Nanobody design against a Streptomyces transcriptional regulator

The target is a helix-turn-helix transcriptional regulator from Streptomyces.

Target sequence: MRTRPSPPPGLIYIGDTASGPGIASRLGITPGTVRKWRMKGRGPQTFKVGGRVVAREHAVAEYIAAQERA

Starting nanobody, numbered sequentially: QVQLVESGGGSVQAGGSLRLSCAASGSIDDILLMAWFRQAPGKGREGVAVILANGKEYDAVKGRFTISQDNAKNTLYLQMNSLKPEDTAMYYCAATKRPVSLERIFKAKYYKYWGQGTQVTVSS

All structures and binding effects described here are computed predictions, not laboratory measurements.

Variant 1. The replacements are L32Q, N54D and R104P. In the starting binder, L32 (CDR1) rests on target W37, N54 (CDR2) meets target G28 and I29, and R104 (CDR3) forms a salt bridge with target E68. The variant comes out behind in the prediction, with no reliable placement on the target. Proline cannot make that salt bridge, though any of the three changes could be responsible.

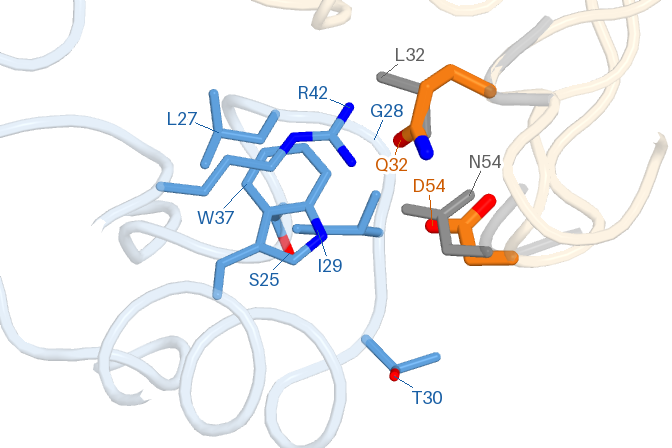
N54D and L32Q, overlaid on the earlier pose near target G28, I29 and W37, with old side chains gray, new ones orange and target residues blue. The close-ups each come from a single predicted structure, whose polar contacts are dashed; the discussion ignores those that don't recur across predictions.

Variant 2. L52Y changes a CDR2 residue lying against target G28, and V100M a CDR3 residue that grazes target I64 and E68. Predicted affinity falls, and the binding position becomes uncertain. The larger side chains may crowd the interface.

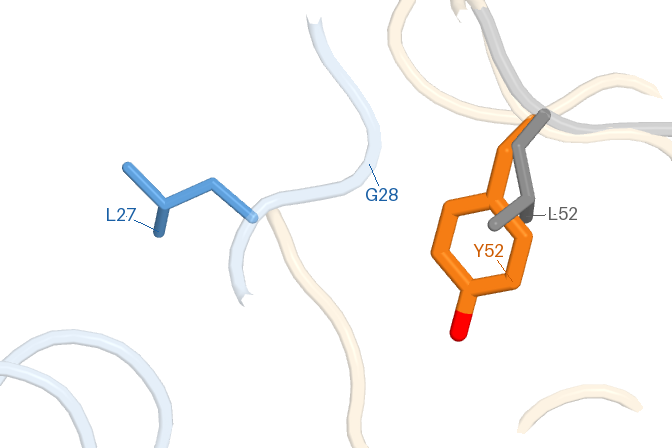
L52Y beside target L27 and G28.

Variant 3. L32W alters the contact with target W37, while A53T alters a CDR2 residue that hydrogen-bonds to target G28, backbone to backbone. This variant is expected to be a weaker binder. No dependable pose emerges, perhaps because the added bulk fits poorly.

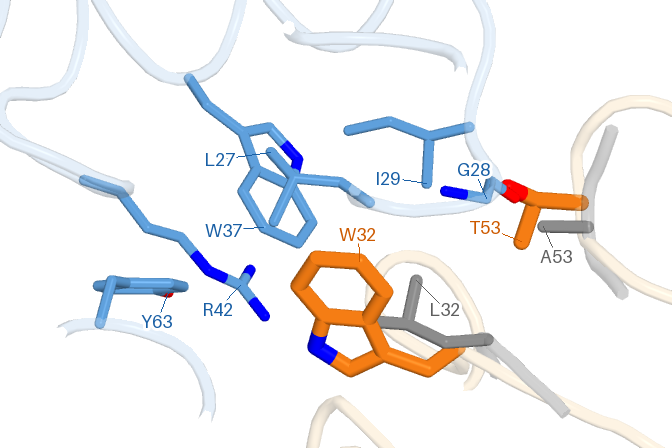
L32W and A53T near target G28, I29 and W37.

Variant 4. P99A, S101F and E103S all lie in CDR3. P99 touches target L27, Y63 and Q67, S101 hydrogen-bonds to target E68, and E103 has no lasting contact. The modelled interaction gets stronger, and this becomes the running best. A99 sits against target I64 and Q67. F101 keeps the backbone bond to E68 and spreads over target A61, I64, A65 and E68, while S103 stays clear. Covering this largely nonpolar helix face with a ring plausibly helps, although no replacement is tested alone.

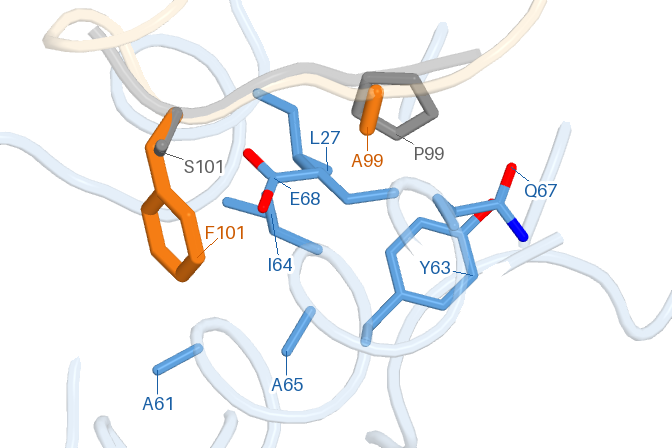
P99A and S101F along target A61, I64, A65, Q67 and E68.

Variant 5. L33A shortens a CDR1 residue with no persistent target contact. Predicted affinity falls sharply, and the model cannot settle on a pose. Contacts do not explain this; the leucine may support the binding loops in this particular design.

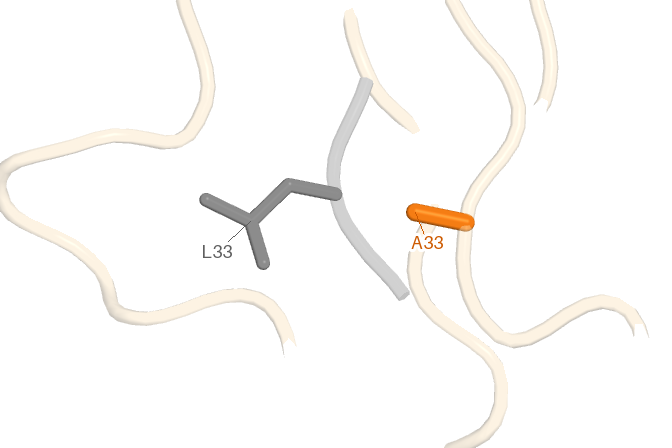
L33A, with no target residue close enough to draw.

Variant 6. T96R changes a CDR3 residue that does not regularly reach the target. It comes out far ahead in the prediction and becomes the running best. R96 hydrogen-bonds to the backbone of target Q67. Binder A99 gains a backbone bond to Q67, V100 settles against target E68, and R98 trades its bonds to the target backbone for packing on A70. Arginine's long reach and positive charge probably suit the exposed carbonyls at the end of this helix.

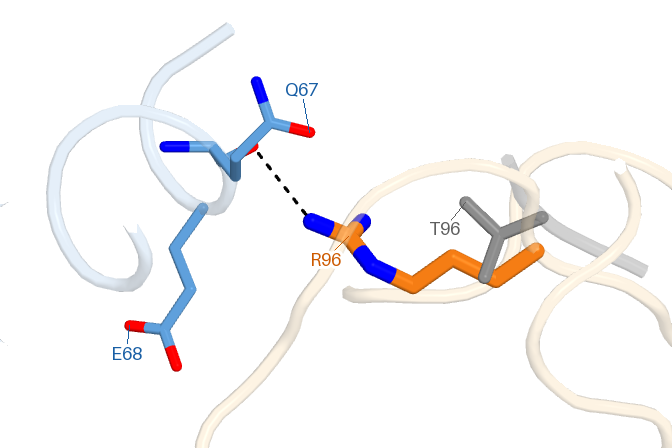
T96R near target Q67 and E68.

Variant 7. L52V, R98K and Y110H change residues touching target G28, target Q67 and A70, and target E68, respectively. Together they are expected to hurt. All three new side chains keep the same partners, so the contacts leave the decline unexplained.

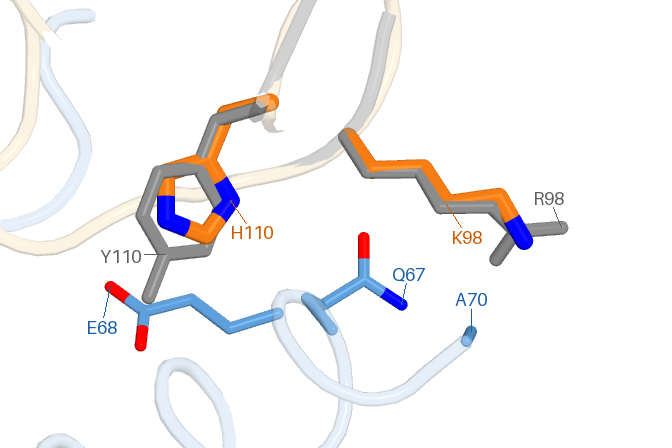
R98K and Y110H near target Q67, E68 and A70.

Variant 8. L102I and Y110Q are both in CDR3, where L102 has no stable contact and Y110 leans on target E68. The modelled interaction gets much weaker. I102 remains clear, Q110 only brushes E68, and binder R104 stops packing on it. Binder A99 also loses its bond to target Q67. Removing the ring or reshaping position 102 may loosen the loop.

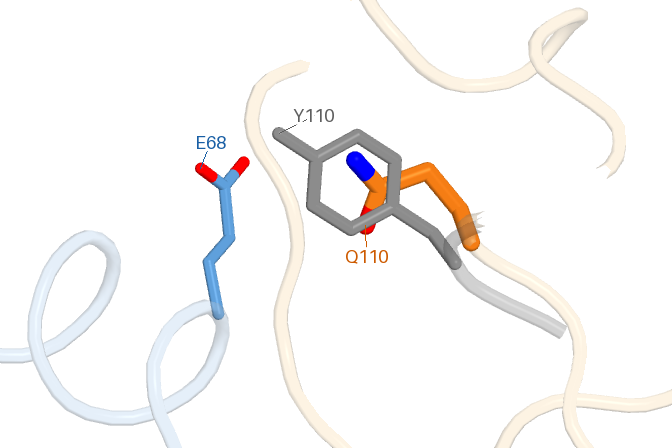
Y110Q beside target E68.

Variant 9. E57T removes a CDR2 charge that has no regular target partner. The prediction is essentially unchanged, and the running best stands. T57 also stays off the target, and a new contact between binder N54 and target T30 brings no evident benefit.

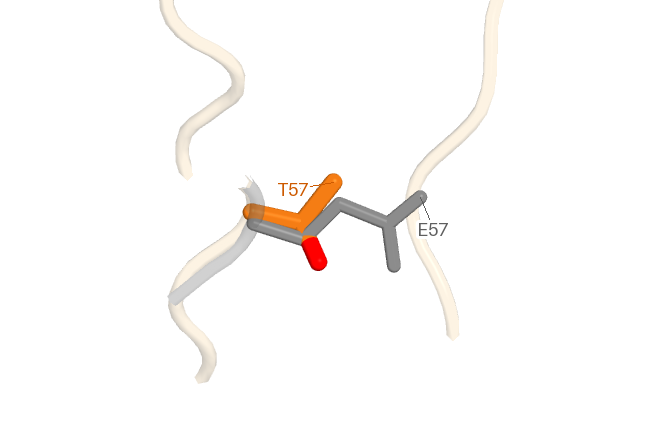
E57T, with no target residue within drawing range.

Variant 10. N54L replaces the asparagine that lies against target G28 and I29 and shares a backbone bond with G28. The variant is expected to be a much weaker binder, and its pose is unresolved. Leucine could in principle make the same backbone bond, so asparagine may matter for the shape of the turn or as a small, neutral polar group. Either would also fit variant 1, which carries aspartate here.

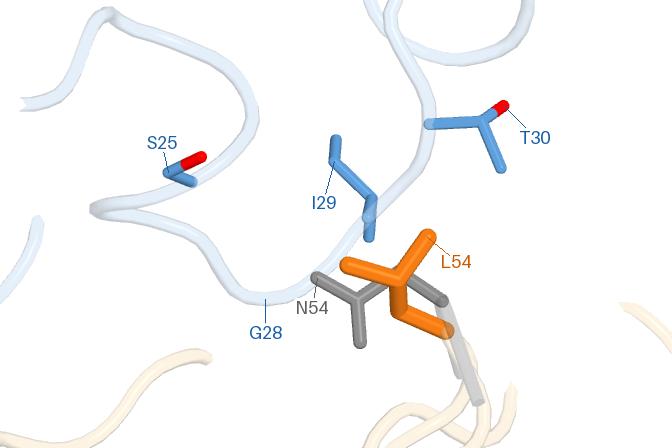
N54L near target G28, I29 and T30.

Variant 11. L33A is paired with I105V in CDR3; neither old residue holds a target contact. Predicted affinity rises, giving a new running best. Neither new residue engages the target, but binder N54 reaches target T30, and R98 again bonds to the backbone of target E68 and A70. Binder R96 loses its bond to target Q67, R98 its packing on A70, and A99 its contact with target I64. The effect seems indirect. Since variant 5 has neither R96 nor V105, the response to L33A apparently depends on the surrounding sequence.

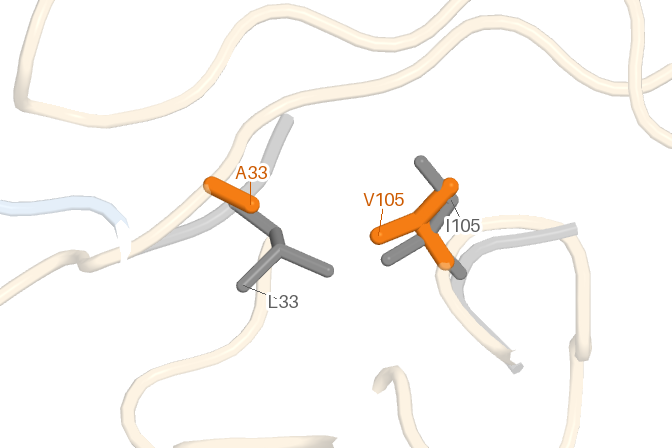
L33A and I105V, with no target residue near enough to show.

Variant 12. The replacements are A33R, V100I and F101S. A33 is off the interface, V100 touches target E68, and F101 covers target A61, I64, A65 and E68. The variant falls far behind in the prediction, without a trustworthy pose. Serine cannot cover that surface as a ring does, and arginine may also fit badly at 33.

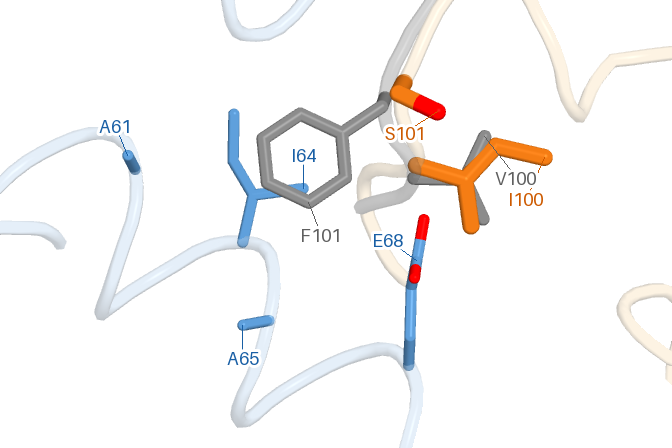
F101S and V100I, overlaid on the earlier pose by target A61, I64, A65 and E68.

Variant 13. L102V and Y110L come next. L102 now skims target S25 and R26, while Y110 both packs on and hydrogen-bonds to target E68. The modelled interaction gets weaker. V102 falls out of contact, L110 keeps only the packing, and binder A99 loses its bond to target Q67. The missing tyrosine hydroxyl may contribute.

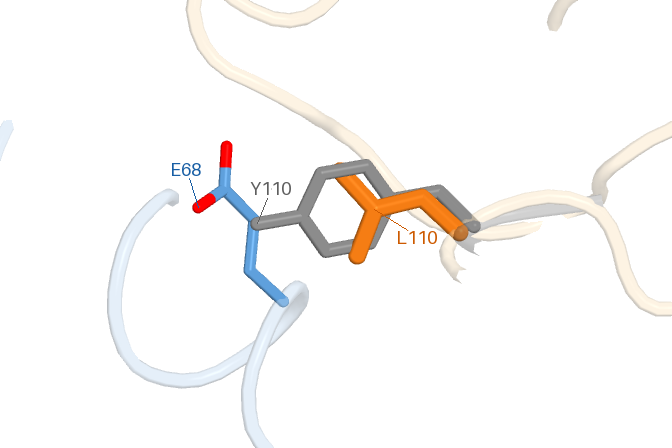
Y110L beside target E68.

Variant 14. A53L enlarges a residue backbone-bonded to target G28, and F101I replaces the ring over target A61, I64 and A65. Predicted affinity falls steeply, and no convincing arrangement is found. Leucine may crowd the target loop, or branched isoleucine may be a poor substitute for a flat ring.

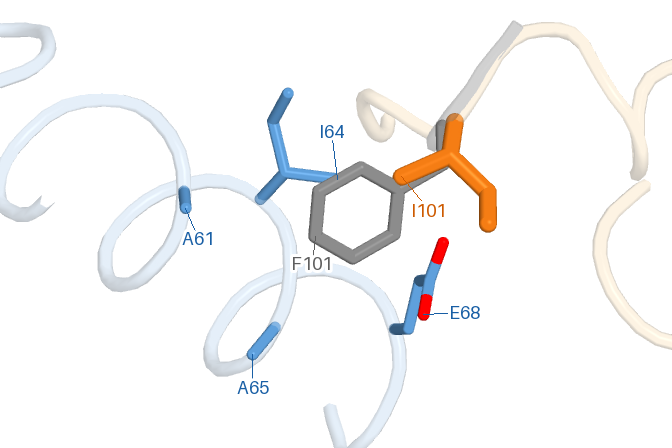
F101I near target A61, I64, A65 and E68.

Variant 15. E57T is tried on the current running best, where E57 still lacks a target partner. The prediction again stays about level, and the replacement is not kept. T57 makes no lasting contact either, suggesting that this charge matters little.

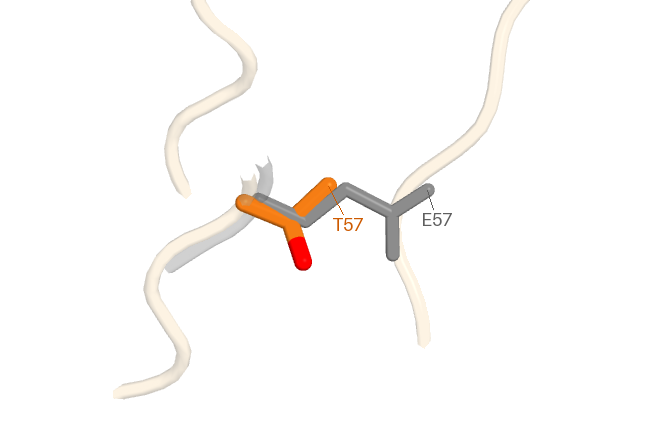
E57T, with no target residue close enough to appear.

Variant 16. A99V is combined with L102I. A99 packs on target Q67 and bonds to it through its backbone, while L102 lightly touches target S25 and R26. The pair is expected to hurt considerably. V99 reaches target L27, W37, I64 and Q67 but lacks the hydrogen bond, and I102 just grazes S25. Wider contact need not mean better fit: branching next to the backbone at either position may distort CDR3.

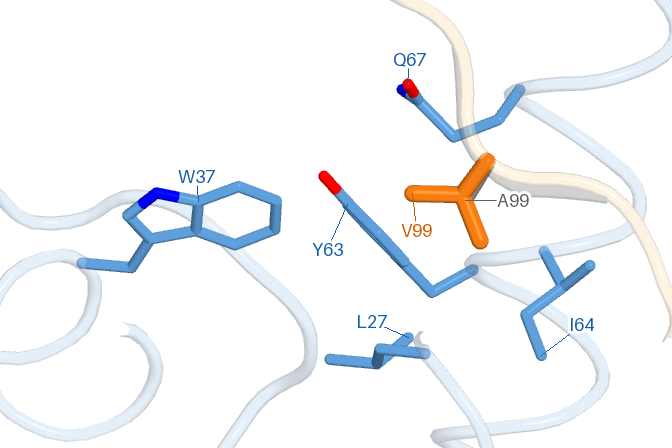
A99V among target L27, W37, I64 and Q67.

Variant 17. L102D puts a negative charge in place of the leucine at the edge of target S25 and R26. The variant comes out far behind in the prediction. D102 makes no sustained contact, even with positively charged R26. Binder A53 gains target I29, but N54 loses target T30 and A99 its bond to target Q67. Since isoleucine and valine also appear only in variants that fall behind, leucine's particular shape may help position the loop.

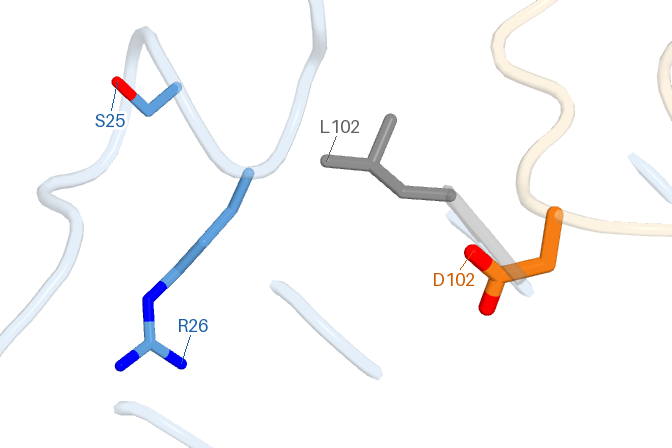
L102D near target S25 and R26.

The best design overall is variant 11, which carries L33A, T96R, P99A, S101F, E103S and I105V. It is expected to be a much stronger binder than the start, and its interface is modelled with confidence.

Final sequence: QVQLVESGGGSVQAGGSLRLSCAASGSIDDILAMAWFRQAPGKGREGVAVILANGKEYDAVKGRFTISQDNAKNTLYLQMNSLKPEDTAMYYCAARKRAVFLSRVFKAKYYKYWGQGTQVTVSS

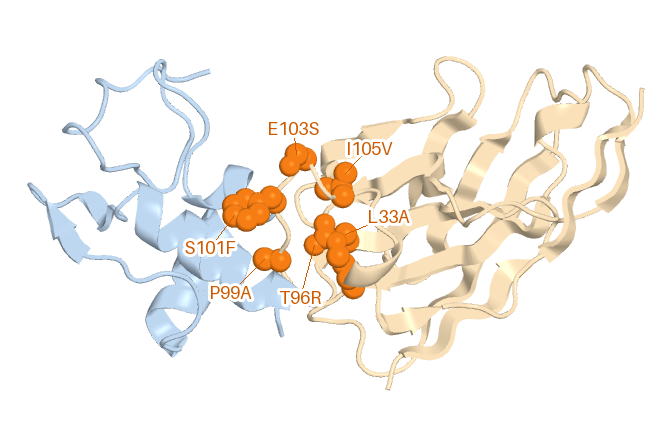
The final complex, with the target pale blue, the binder pale orange and the side chains that differ from the start as orange spheres.

The predictions favor a binder that holds two parts of this target. At the target's G28–T30 loop, they favor backbone pairing through small A53 and neutral, polar N54, with L52 alongside and L32 on target W37. On the target's last helix, they favor aromatic F101 over A61, I64 and A65, small A99 against Q67, and V100, positively charged R104 and hydrogen-bonding Y110 around E68. Arginines at binder positions 96 and 98 suit the helix end. T96R gives the clearest individual predicted gain, although its direct bond does not persist.

The predictions argue against leucine at binder position 54 and aspartate at 102. Less certainly, because these changes come in groups, they disfavor extra bulk at 32, 52, 53 and 99, other residues at 102, and replacing F101 or Y110. Binder positions 33 and 102 show that a residue with little or no target contact can still strongly affect predicted binding.